Sequence changes in a minibinder for a Thorarchaeota protein

The target is Sjogrens syndrome scleroderma autoantigen 1 from Candidatus Thorarchaeota: MTDESENSIKKMAELLRRGATMLAQSCPQCGSPLLKVEDDIYCATCDRRVVIVESDREAEAEAVKVLIPKLRETLIRKLSTLTNVLESEDNPEELTKLANLMVLLLQALDRLETISD

The starting design is an 88-residue minibinder: QNMFQLDLKKILKNYKKASKEDRLDYIVVMRRMIKWVDKFLKDPKKAYEPHEPKSPVELERMRKNIKEYKEENKGLFKEFEKIIKANQ

Computed backbone of the complex, before any changes:
Amino acid sequence: MTDESENSIKKMAELLRRGATMLAQSCPQCGSPLLKVEDDIYCATCDRRVVIVESDREAEAEAVKVLIPKLRETLIRKLSTLTNVLESEDNPEELTKLANLMVLLLQALDRLETISD
Amino acid sequence: QNMFQLDLKKILKNYKKASKEDRLDYIVVMRRMIKWVDKFLKDPKKAYEPHEPKSPVELERMRKNIKEYKEENKGLFKEFEKIIKANQ
Repeated sequence: MTDESENSIKKMAELLRRGATMLAQSCPQCGSPLLKVEDDIYCATCDRRVVIVESDREAEAEAVKVLIPKLRETLIRKLSTLTNVLESEDNPEELTKLANLMVLLLQALDRLETISD
Repeated sequence: QNMFQLDLKKILKNYKKASKEDRLDYIVVMRRMIKWVDKFLKDPKKAYEPHEPKSPVELERMRKNIKEYKEENKGLFKEFEKIIKANQ
């Protein structure tokens, strides 16, 4: 317990003596202050390099949100088509294949709802 | 969010228990933390230069949070300043 605290302070002091800049951002793992050394960002508590991707993650999340309505619409159209095929299909083997595909499409729709949250 | 997740009471407690050599590391951290807090409260935009700039609204929210943090811990900040001055 104490060794982890002392190791963190020792590492922080080492980086600060090397000219590291204390940043306002916290480590996403542990919440400790981040230190910048030249172009690298470190967390002394985790003792590892940290990549700040806050704006990149926001951009990626936004791109996914734009795709979700199109994917949902496409999945709904495929389910409509499968419903029509199911009505006219009497072969048990084909019905099983169609039912399995429908479950997969419904699961995909459910997954899209989770992602959009 | 708020960058000050350090437990200042624990830092002071561990400083008092630490060897003379280890105390020097605590003093470095204390000095830089206090310097940064004062610099940030004076001019948040200039003090905050991470990966990307933050909006003025977000910087003001962070300034308010850090100001509240310093006030909540003003006794500990005074103790740290005392230790720093004694070890110059």

The site combines a helical face of the target, from E6 to R17, with loops running from A20 to P33. Binder helix 2 lies against that face, with V28 and V29 covering target I9, M12, A13 and L16, while the binder's N-terminal loop and helix 3 meet the target's loops. All structures and binding effects here are computed, not measured. Each trial mutates the best design so far, called the parent, and its mutations carry forward only if they improve on it.

Trial 1 combines Q1M, D25S and Y48T, which the model says likely have no net effect on binding. In helix 2, S25 gives up the salt bridge to target R17, and in helix 3, T48 lets go of target A24 and Q25. Binder M1 only grazes target S26. New contacts elsewhere, with target K10, L23 and K36, may offset the losses.

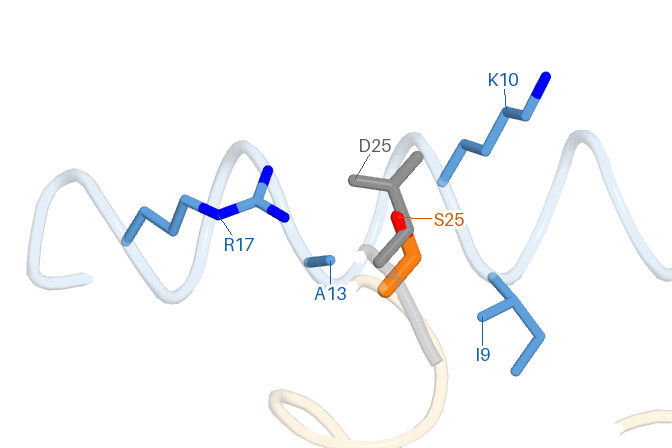
D25S beside target I9, K10, A13 and R17, with the old side chain gray, the new one orange and target residues blue. Each close-up shows one of several predicted models, with close polar atoms joined by dashes; a bond that most other predictions lack is treated as absent in the text.

With V29M and P50D in place in trial 2, the binder is predicted to underperform the parent. The model cannot place it reliably. Binder P50 has no lasting target contact, whereas V29 nestles among target I9, M12 and A13, so I suspect methionine is too long for that spot.

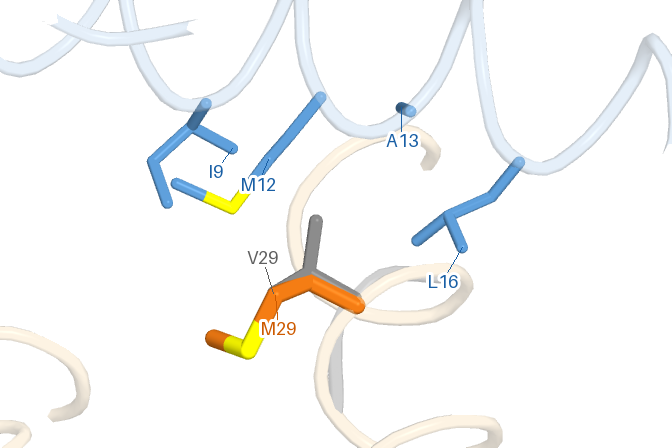
V29M laid onto the parent's pose, near target I9, M12, A13 and L16.

Trial 3 makes L24A, D25R and E52I, and the computed effect is weaker binding, with no dependable pose. Arginine at 25 would replace a salt bridge with a positive charge beside target K10 and R17. That repulsion is a plausible cause, though the other mutations may contribute.

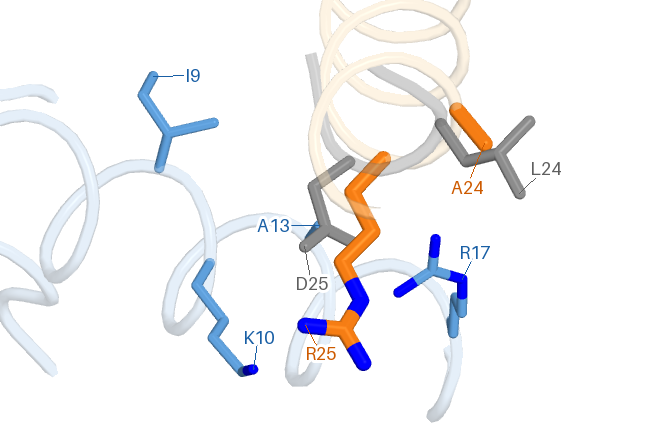
D25R and L24A laid onto the parent's pose, by target K10, A13 and R17.

For L6M and M33Y in trial 4, binding is expected to stay level with the parent. Methionine at loop position 6 rests on target P33 as leucine does. In helix 2, Y33 and R32 now lie against target M22, but binder W36 loses its hydrogen bond to that residue's backbone, perhaps an even trade.

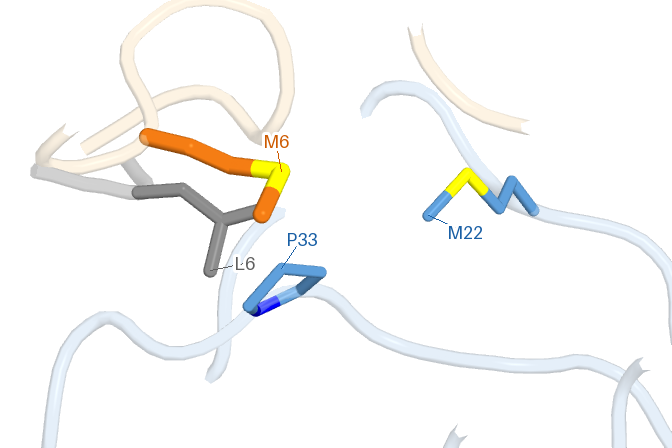
L6M near target M22 and P33, with the parent laid onto the new pose.

According to the model, trial 5's L24V, D25E and K54I likely leave binding unchanged. Glutamate keeps the salt bridge to target R17, so either acid seems to serve. Binder V24 stays peripheral, I54 drops only faint contacts, and V28 slips off target R17.

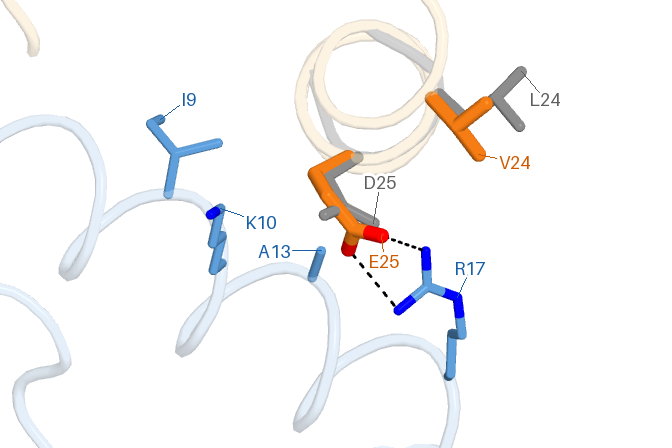
D25E and L24V by target K10, A13 and R17, with the parent laid onto the new pose.

With L24M and H51D, the trial 6 binder appears in the model to match the parent. Loop residue 51 swaps a contact with target I52 for a salt bridge to target K36, while binder Y48 loses its hydrogen bond to target Q25. Position 24 still just brushes target R17.

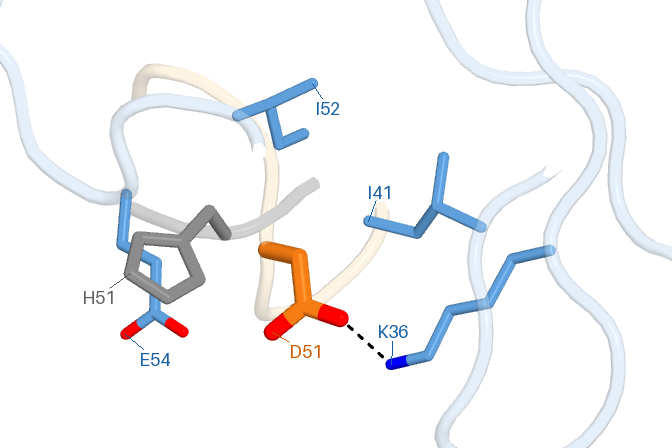
H51D among target K36, I41, I52 and E54.

Trial 7 pairs R32L with M62R, and the predicted effect is to weaken binding. The pose becomes uncertain. In the parent, R32 of helix 2 hydrogen bonds to the target backbone at L16 and A20, which a leucine side chain cannot do. M62R in helix 4 also puts a charge near target A24, so either could be responsible.

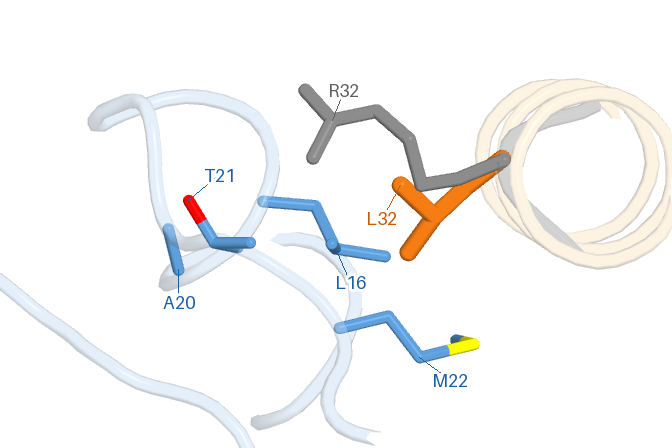
R32L laid onto the parent's pose, near target L16, A20 and M22.

Once Q5N and Y48F are made in trial 8, binding is expected to hold steady. Binder N5 still meets target G31, and F48 keeps target A24 while losing the hydrogen bond to target Q25. The tyrosine hydroxyl therefore looks dispensable.

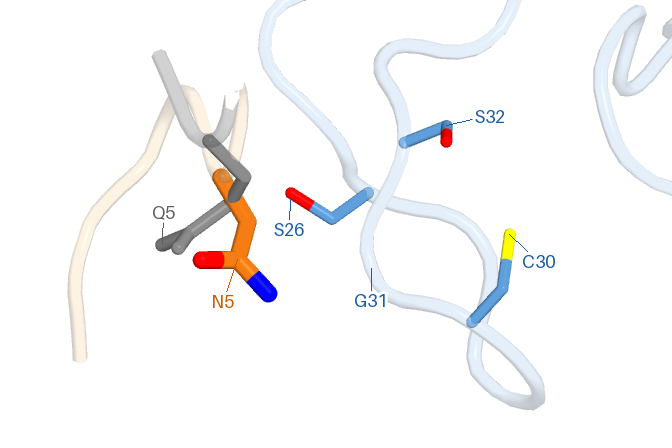
Q5N beside target S26, G31 and S32.

Trial 9 brings M3S and K10Y, which by the model's account likely diminish binding. No reliable pose emerges. Serine would remove most of the nonpolar surface that loop residue 3 offers target A24, and tyrosine removes a helix 1 charge near target S5. The two effects cannot be separated.

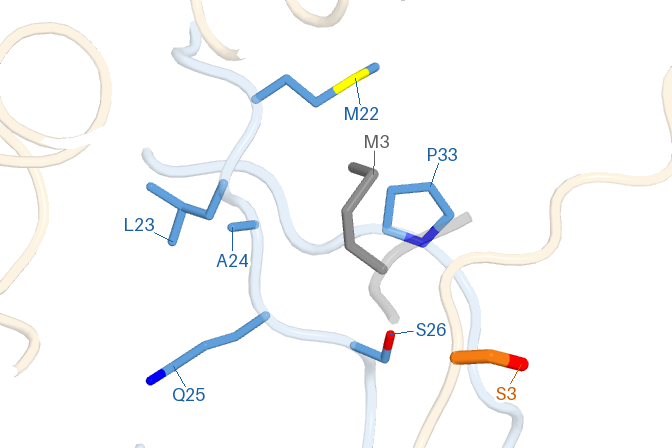
M3S laid onto the parent's pose, near target A24, S26 and P33.

Carrying L24E and H51F, the trial 10 binder is predicted to equal the parent. Binder E24 remains at the fringe, while F51 spreads over target L23, Q25, I41, I52 and E54. That broader contact may be cancelled by binder W36 leaving target L23 and binder Y48 losing its hydrogen bond.

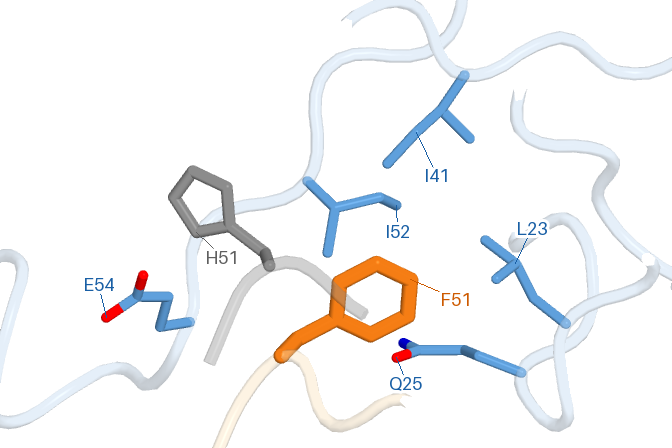
H51F among target L23, Q25, I41, I52 and E54.

What Y26M and R32I do in trial 11 is weaken the computed binding, leaving the pose unsettled. Helix 2 loses both the ring that lies on target I9 and the arginine that bonds to the target backbone. Again a hydrophobic residue at 32 accompanies a decline, and again it does not come alone.

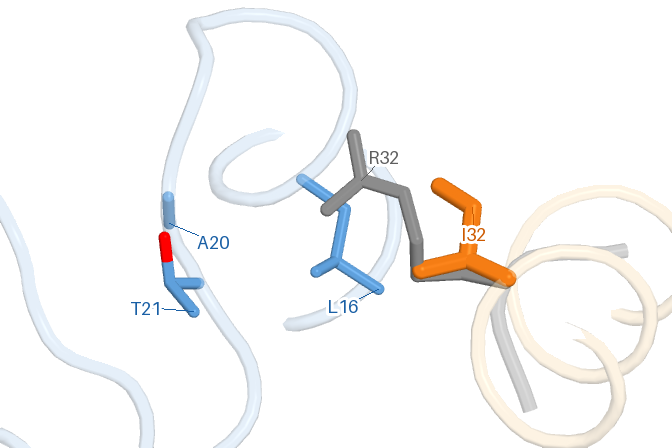
R32I near target L16, A20 and T21.

With D22T and Y48N in trial 12, binding is expected to increase, and this variant becomes the parent. Binder D22, in helix 2, sits close to the like charge of target E6, whereas threonine rests against that glutamate and hydrogen bonds to it. Binder N48 gives up most of tyrosine's contact, so relief of the repulsion seems the likelier explanation.

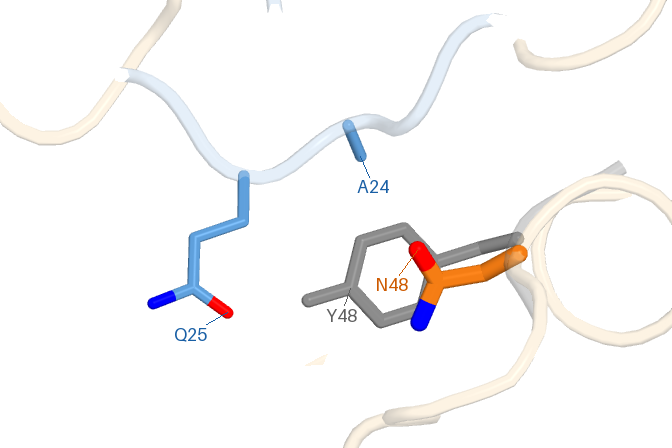
Y48N beside target A24 and Q25.

From what the model says, R32E, K45G and E49F in trial 13 likely make no difference to binding. Binder E32 loses the backbone hydrogen bonds but stays on target L16, F49 reaches target A24, and G45 stays clear of the target. The pose shifts, adding a backbone bond between binder N48 and target A24. Arginine at 32 thus looks replaceable, at least with this compensation.

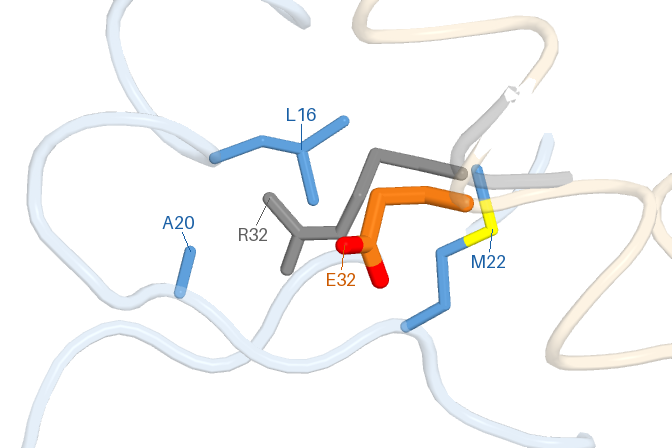
R32E near target L16, A20 and M22.

With M3F and W36Q in trial 14, the binder is predicted to outbind the parent, and both mutations carry forward. Binder F3 settles on target A24, which methionine only skims in the parent. Binder Q36 keeps target A24 but releases M22 and L23. Meanwhile binder F4 gains contact with target A24 and S26, including a backbone-to-backbone hydrogen bond to A24. Together the mutations may seat the N-terminal loop more closely.

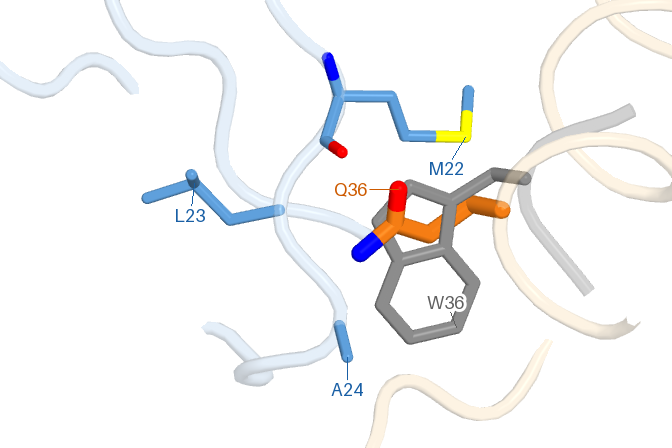
W36Q beside target M22, L23 and A24.

Trial 15 makes F4P, M33Y and N48Y, and the computed effect is much stronger binding, giving a new parent. Binder P4 loses the backbone hydrogen bond but fits against target Q25, S26 and P33, and its ring may stiffen the loop. Binder Y33 covers target M22, the restored Y48 returns to target A24, and binder L6 and I11 pick up target E4. M33Y was part of a level result in trial 4, which makes proline tempting to credit, but nothing isolates it.

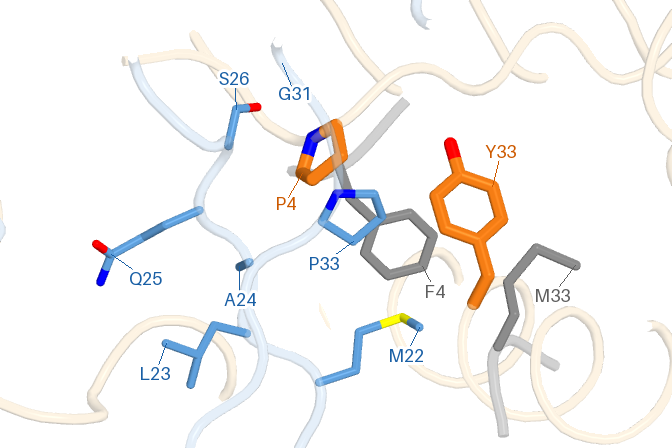
F4P and M33Y with target M22, Q25, S26 and P33.

For R32D and P50R in trial 16, binding is expected to remain at the parent's level. Aspartate at 32 keeps target L16 and loses M22, and loop residue 50 stays marginal. Binder R32 already lacks its backbone hydrogen bonds in this parent, so there may be little to lose.

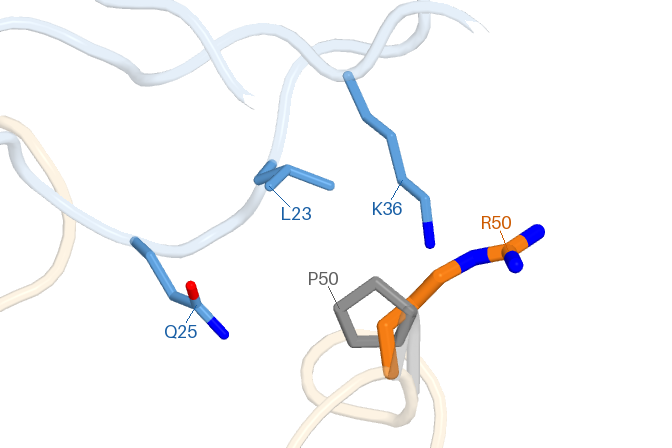
P50R near target L23, Q25 and K36.

Trial 17 combines P4Q, D7V and A47I, which the model says likely diminish binding severely. There is no trustworthy pose. Binder D7 and A47 make only glancing contacts in the parent, so losing proline's fit on target Q25, S26 and P33 is my first suspect, although the new branched side chains could also interfere.

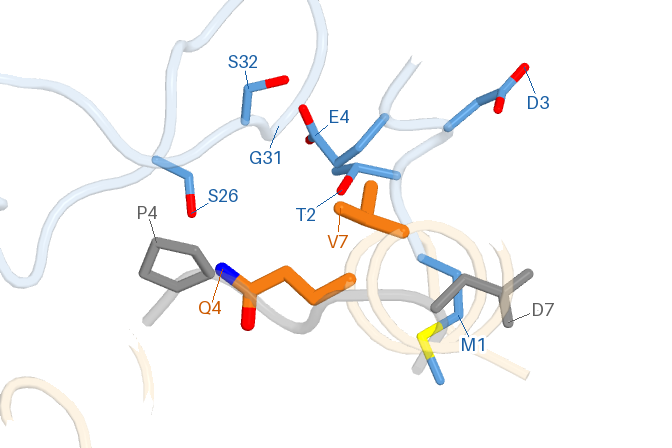
P4Q and D7V laid onto the parent's pose, near target M1, T2, S26 and G31.

The best design comes from trial 15 and is predicted to bind far better than the start. It carries M3F, F4P, D22T, M33Y and W36Q, with tyrosine back at 48: QNFPQLDLKKILKNYKKASKETRLDYIVVMRRYIKQVDKFLKDPKKAYEPHEPKSPVELERMRKNIKEYKEENKGLFKEFEKIIKANQ

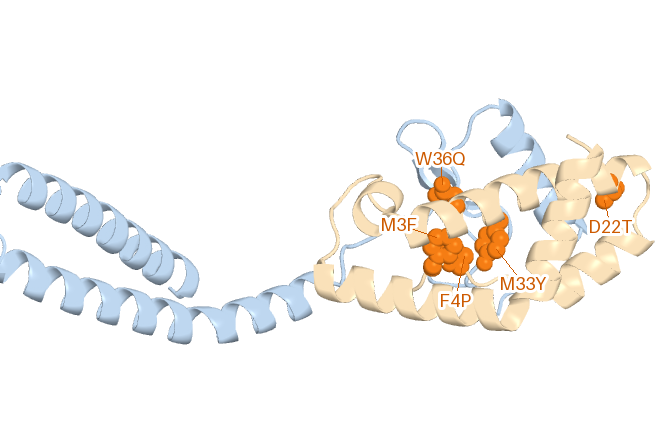
The final complex, with the target pale blue, the binder pale orange and side chains that differ from the start as orange spheres.

On the target helix, the predictions favor compact nonpolar side chains at binder 28 and 29, with Y26 alongside. They favor a neutral hydrogen-bonding residue at 22, facing target E6. An acid at 25 pairs with target R17, although serine is tolerated. Binder 32 accepts either charge while touching target L16.

On the target loops, the favored set is proline at binder 4 and aromatic rings at 3, 33 and 48 over target A24 and M22, together with glutamine at 36. Binder K10 adds a salt bridge to target D3, while extra contacts from position 51 bring no predicted gain. The changes to avoid, each seen only alongside other mutations, are methionine at 29, arginine at 25, leucine or isoleucine at 32, serine at 3 and glutamine in place of proline at 4.